Q: How can a small helical protein grip a surface that mixes acidic side chains, which are costly to pull away from water, with exposed aromatic rings? That is the problem posed by this site on a DUF4844 domain-containing protein from Flavobacterium.

The target sequence: MSKKEDLIIKLLELKSGCKFERNESLFYSGISDNALKMHLNKLLNNSIDDFIFKIKNGADKIEFQKLIEKGVNQFNSFNLDTEERERICLYYEEIMDIIKLESSDGILNKWMYGFDF

The starting binder, a 66-residue minibinder: MKEEFKSIVYRQHWEALRALNRLAAELVKLKDSPGVYEELKRIYFQAKKDIHKFFKEIIKEFNRLN

A: Its two helices have to complement both kinds of chemistry. All structures and binding outcomes here are computed predictions, not assay results. Each step makes substitutions in the binder and is compared with the parent, the best design so far.

Q: Is p.Tyr10Gln/p.Lys56Ile worth synthesizing for tighter binding?

A: Probably not; predicted binding is about unchanged, so the parent stays. Gln10 gives up tyrosine's contact with target Asp105 but hydrogen-bonds to the Gly106 backbone. Ile56 keeps target Phe115 and trades Phe117 for Tyr113. The exchanges may balance out.

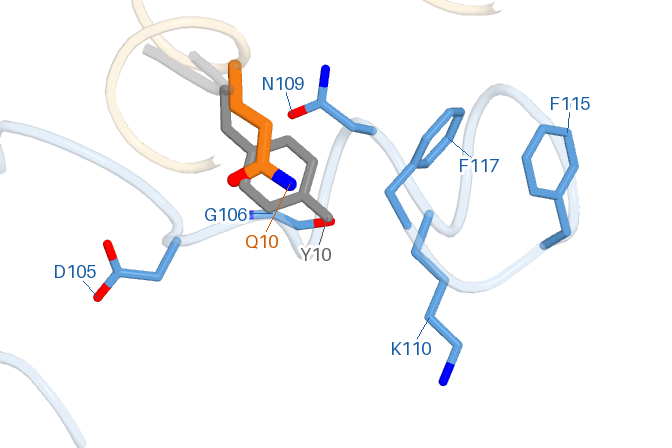
The p.Tyr10Gln site near target Asp105, Gly106 and Asn109, with the old side chain gray, the new one orange and target residues blue. These views use one predicted model apiece and draw its polar contacts as dashes; some don't hold up in repeat predictions, and the text doesn't count them.

Q: With p.Phe45Leu/p.Lys48Leu, does the binder hold on any differently?

A: Yes, it is predicted to lose hold, with no reliable pose, and is dropped. In the parent's second helix, Phe45 meets target Phe27 and Lys48 forms a salt bridge with target Glu86. Leucine supplies neither ring nor charge, so either loss could matter.

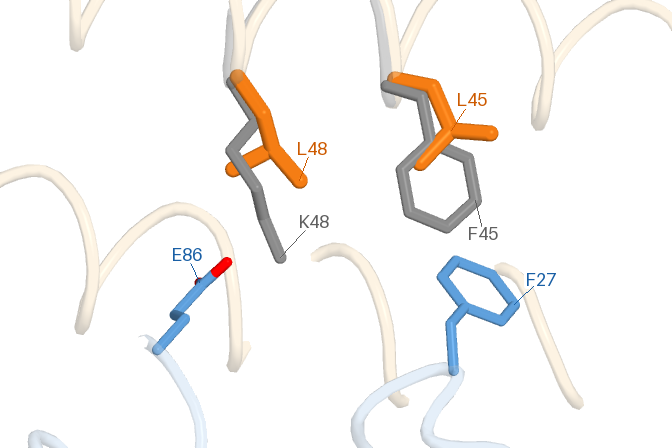
The p.Phe45Leu/p.Lys48Leu variant overlaid on the parent's pose, beside target Phe27 and Glu86.

Q: How does p.Trp14Tyr/p.Lys56Glu change binding?

A: It erodes predicted binding and is set aside, its placement uncertain. The parent's Trp14 lies against target Cys89, Leu90, Leu108 and Met112, while Lys56 touches Phe115 and Phe117. The ring swap or the new negative charge near an acidic target could be responsible.

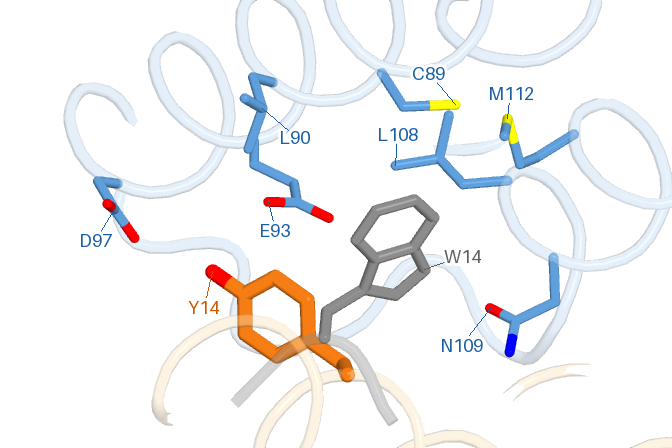
The p.Trp14Tyr site among target Cys89, Leu90, Leu108 and Met112.

Q: What verdict would you give p.Lys56Leu?

A: Neutral; predicted binding is flat and the parent stands. Leu56 touches target Tyr113 and Phe117 where lysine touched Phe115 and Phe117. Lysine's hydrocarbon stem apparently serves these rings about as well.

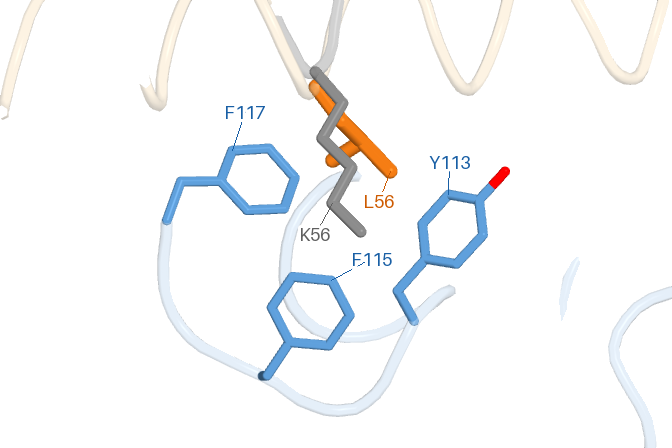
The p.Lys56Leu site beside target Tyr113, Phe115 and Phe117.

Q: Would p.Arg18Asp/p.Ala25Arg be worth making?

A: No, it is predicted to bind worse, without a dependable pose, and is discarded. Arg18, on the first helix, forms salt bridges with target Glu93 and Asp97, which aspartate would likely repel. Ala25 only grazes target Ser25, but a bulky arginine there could also contribute.

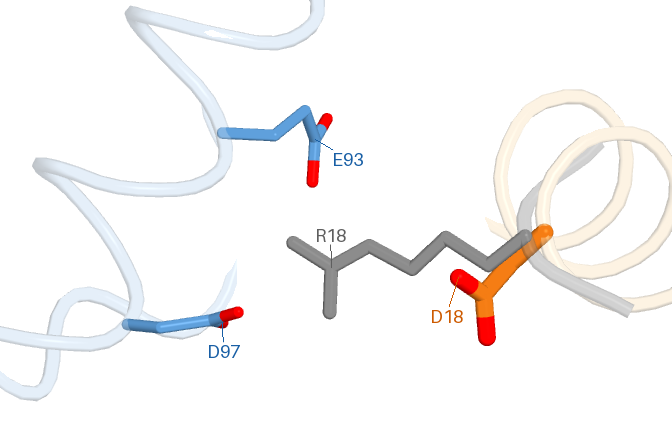
The p.Arg18Asp site facing target Glu93 and Asp97.

Q: Does p.Arg11Lys/p.Ile59Met alter the grip?

A: Yes, it is predicted to hold better and becomes the parent. Lys11 stays against target Glu102 and Ser103, though without arginine's salt bridge. Met59 reaches target Phe117, whereas isoleucine had no consistent contact, and binder His52 gains a hydrogen bond to target Glu86. Neither substitution can be credited alone.

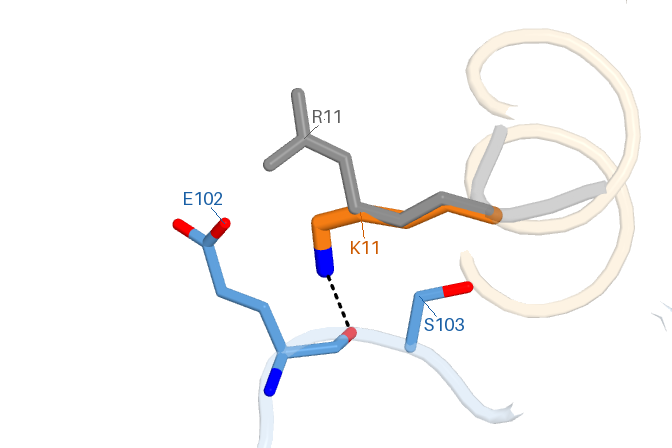
The p.Arg11Lys site beside target Glu102 and Ser103.

Q: What does p.Trp14Thr do?

A: It leaves predicted binding as is, and Trp14 stays. Threonine keeps the hydrogen bond to target Asn109 but abandons the ring's contacts, including Cys89, Leu108 and Met112. Binder His13 picks up Asn109 and Met112, perhaps compensating. A residue with a broad footprint can still be replaceable.

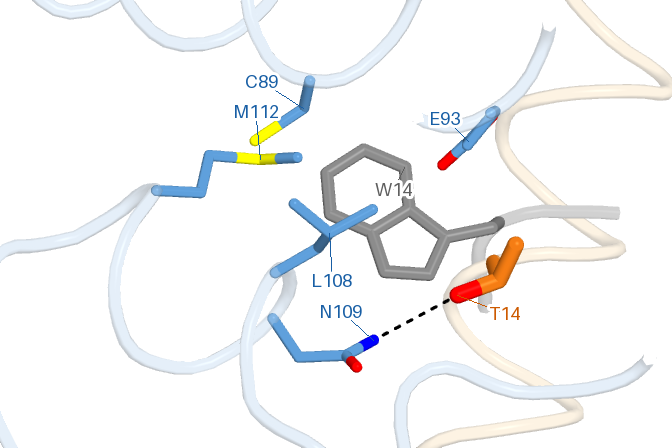
The p.Trp14Thr site near target Cys89, Leu108, Asn109 and Met112.

Q: Your verdict on p.His52Phe/p.Met59Trp?

A: Strongly unfavourable; predicted binding falls sharply, no credible pose emerges, and the pair is rejected. Phenylalanine cannot make His52's hydrogen bonds to target Glu86 and Tyr113. Tryptophan might also crowd target Phe117, where Met59 rests.

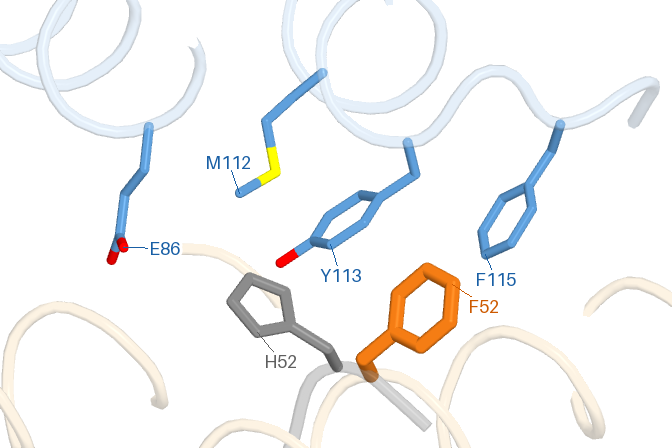
The p.His52Phe site near target Glu86 and Tyr113.

Q: Is p.Arg18Lys worth synthesizing?

A: Yes, likely so; predicted binding is far better, and this becomes the parent. Lysine retains the salt bridges to target Glu93 and Asp97. Elsewhere, binder His52 settles against target Glu86, while binder Glu15 comes close to the like-charged Glu93. Lysine's compact charged tip may fit better, but the contacts do not explain so large a gain.

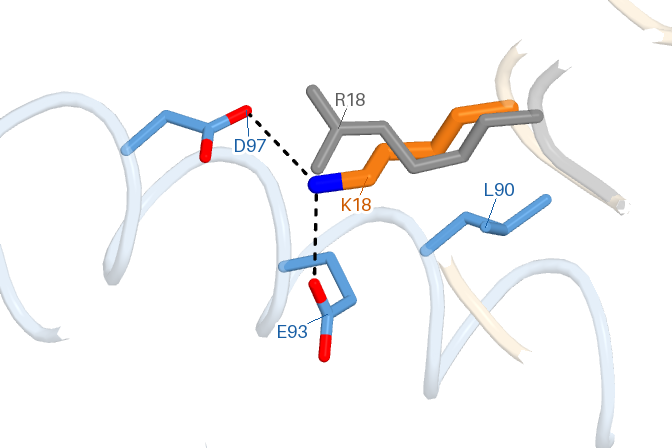
The p.Arg18Lys site beside target Leu90, Glu93 and Asp97.

Q: If we swap in p.His13Phe/p.Lys53Gln, does the hold change?

A: Yes, it is predicted to loosen, so the parent remains. His13 touches and hydrogen-bonds to target Tyr113, whereas Phe13 lies against Met112 instead. Position 53 has no stable target contact either way, which makes the missing hydrogen bond the likelier cause.

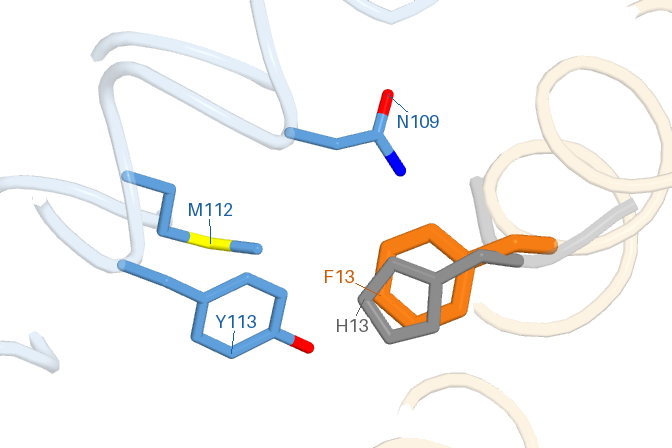
The p.His13Phe site near target Asn109, Met112 and Tyr113.

Q: How does p.Ser7Ala/p.Tyr37Phe affect binding?

A: It leaves predicted binding much the same and is not kept. Ser7 only brushes target Asp105, so alanine has little to lose. Phe37 preserves the ring contact with target Phe27, suggesting that tyrosine's hydroxyl adds little in this parent.

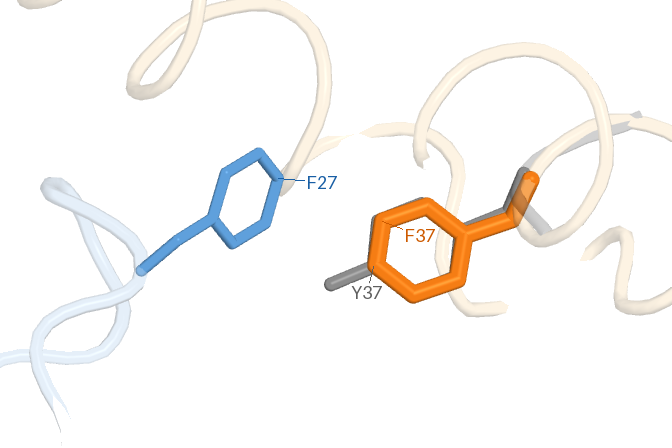
The p.Tyr37Phe site beside target Phe27.

Q: What is the verdict on p.Leu27Tyr/p.Met59Ala?

A: Favourable; predicted binding goes up, and both substitutions carry forward. Binder Tyr27 loses leucine's contact with target Phe27. Ala59, however, touches target Phe115 as well as Phe117, and binder Phe5, Lys6 and Val9 now gather around Phe117. The smaller side chain may let that terminal residue settle between the helices, though its effect is not isolated.

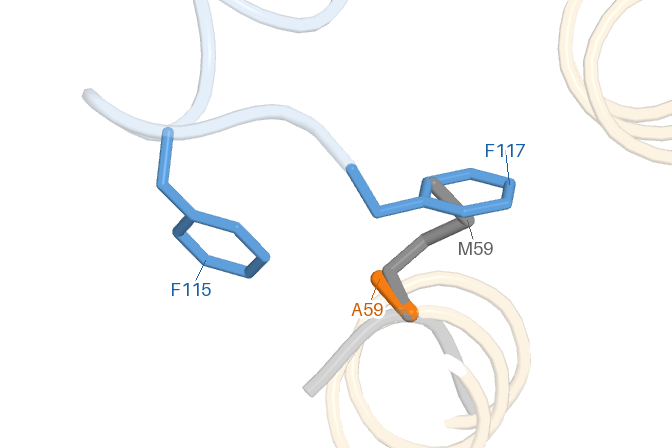
The p.Met59Ala site beside target Phe115 and Phe117.

Q: Does p.Glu57Asp merit synthesis?

A: Probably not; predicted binding looks unchanged, and the parent is retained. Neither acid, on the second helix, makes lasting contact with the target. Binder Lys60 gains contact with target Phe115, to no evident benefit.

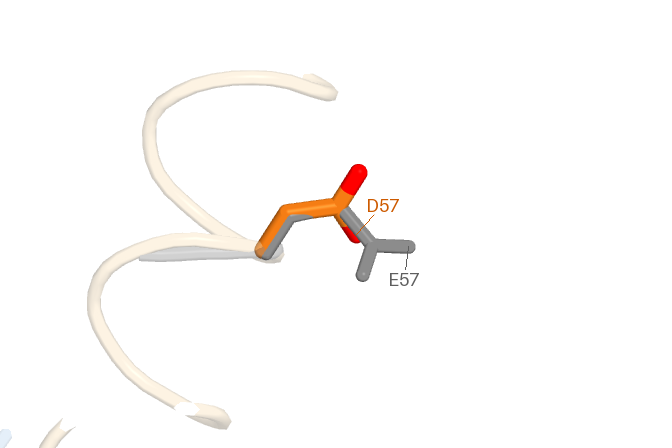
The p.Glu57Asp site, with no target residue close enough to be drawn.

Q: Does the binder hold on differently with p.Tyr10Ala?

A: Not really; the predicted hold is as before, and Tyr10 stays. Tyrosine spans target Asp105, Gly106, Asn109, Asp116 and Phe117, while alanine keeps only Asp105. A new salt bridge from binder Lys6 to target Asp116 may offset the loss.

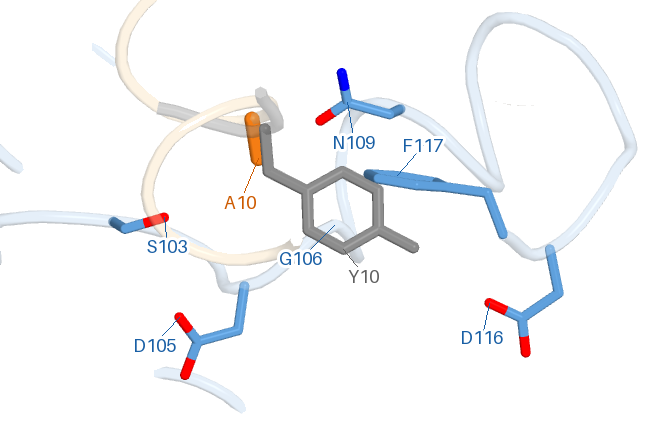
The p.Tyr10Ala site near target Asp105, Asn109, Asp116 and Phe117.

Q: Briefly, how does p.Tyr37Phe/p.Phe55Thr change binding?

A: It severely erodes predicted binding and is dropped. Phe37 still meets target Phe27 but lacks the hydrogen bond that Tyr37 now makes to the target's Glu24 backbone. Phe55 lies against target Asn109, Tyr113 and Phe117, whereas threonine only skims Phe115. Since Phe37 was tolerated earlier, losing the ring at 55 is the stronger suspect, although the parent has changed since then.

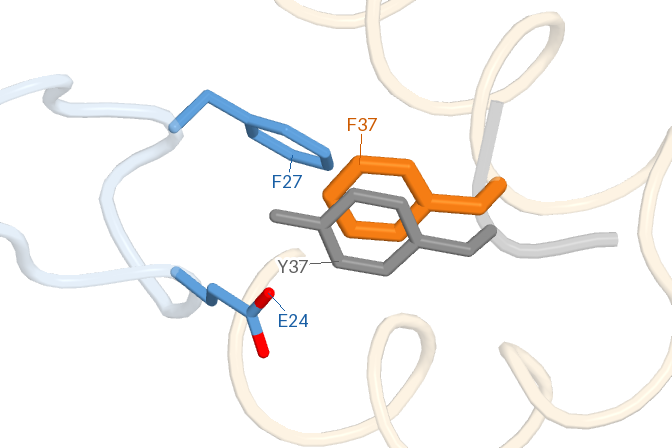
The p.Tyr37Phe site beside target Glu24 and Phe27.

Q: How would you judge p.His13Phe/p.Ala47Thr?

A: Very unfavourable; predicted binding goes far down, so the parent stands. Phe13 touches target Tyr113 but cannot hydrogen-bond to it, and position 47 has no regular target contact before or after. Both variants carrying Phe13 fare worse, which points to histidine's polar ring, though each includes another substitution.

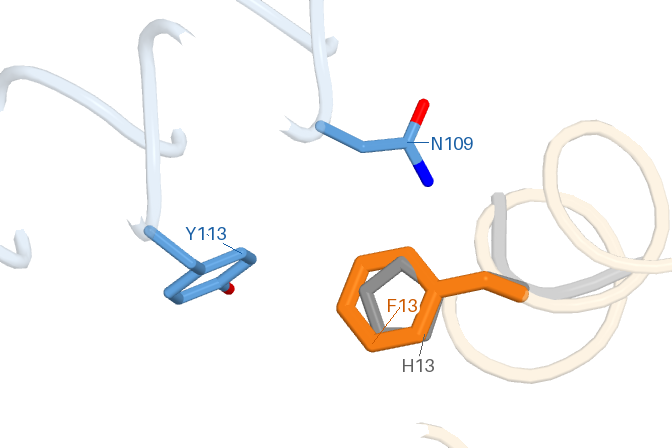
The p.His13Phe site near target Asn109 and Tyr113.

Q: Is p.Phe5Met/p.His52Tyr worth making for tighter binding?

A: No, it is predicted to bind far worse and is discarded. Met5 loses phenylalanine's contact with target Phe117. Tyr52 still touches target Tyr113 but forfeits histidine's hydrogen bonds to it and to Glu86. As with Phe52, a larger ring may not suit this spot, but the two substitutions cannot be separated.

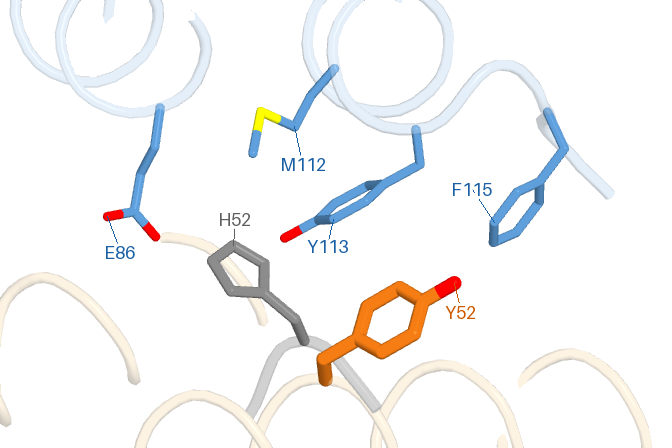
The p.His52Tyr site near target Glu86, Met112 and Tyr113.

Q: Does swapping in p.Lys48His change the hold?

A: Yes, it is predicted to lose much of its hold, and Lys48 stays. Histidine still touches target Glu86, but a hydrogen bond replaces the salt bridge, and binder Tyr44 loses target Leu26. Histidine is shorter and mostly uncharged at neutral pH, so this result, like the one with Leu48, suggests that Glu86 needs a positive partner.

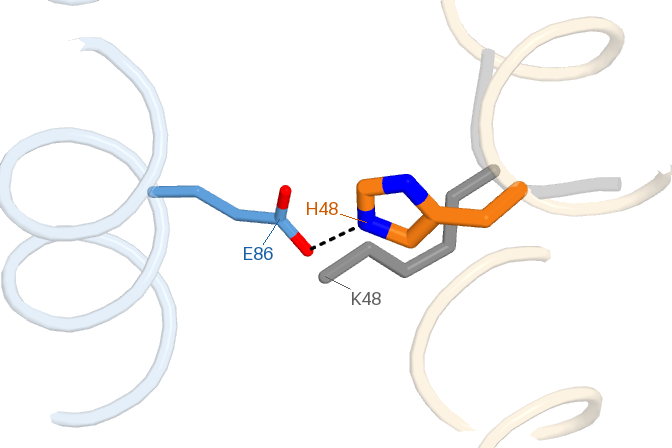
The p.Lys48His site facing target Glu86.

Q: Which design is best overall?

A: The one carrying p.Arg11Lys/p.Arg18Lys/p.Leu27Tyr/p.Met59Ala. It is predicted to bind far better than the starting design, with a confidently modelled interface.

Its sequence: MKEEFKSIVYKQHWEALKALNRLAAEYVKLKDSPGVYEELKRIYFQAKKDIHKFFKEIAKEFNRLN

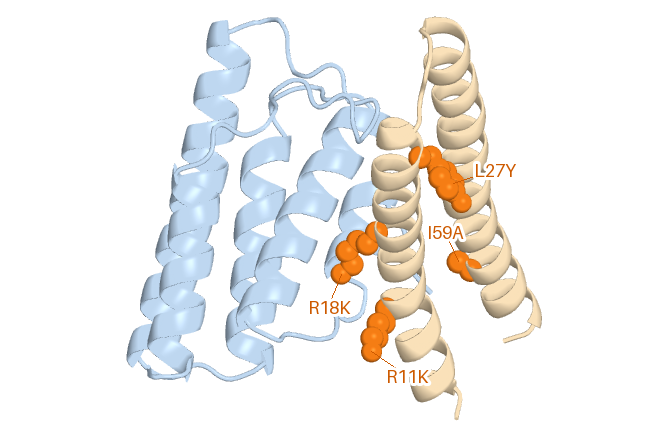
The whole final complex, with the target pale blue, the binder pale orange and side chains that differ from the start as orange spheres.

Q: What does this target want from a binder?

A: The predictions favor lysine facing its helical acids: binder Lys48 at target Glu86, and binder Lys18 at Glu93 and Asp97. These have the clearest support, from single substitutions. Paired substitutions also favor histidines at binder positions 13 and 52, both hydrogen-bonding to target Tyr113, with His52 reaching Glu86 too.

The target's exposed rings appear to want nonpolar company. Binder Phe5, Phe55 and a small Ala59 help enclose target Phe117, while binder Tyr37, Tyr44 and Phe45 surround target Phe27. Binder positions 10, 14 and 56 touch the target but each tolerates some replacement.

The predictions argue against removing the charge at binder position 48 and, less directly, against an acid at 18, larger and less polar rings at 13 or 52, a small polar residue at 55, or tryptophan at 59.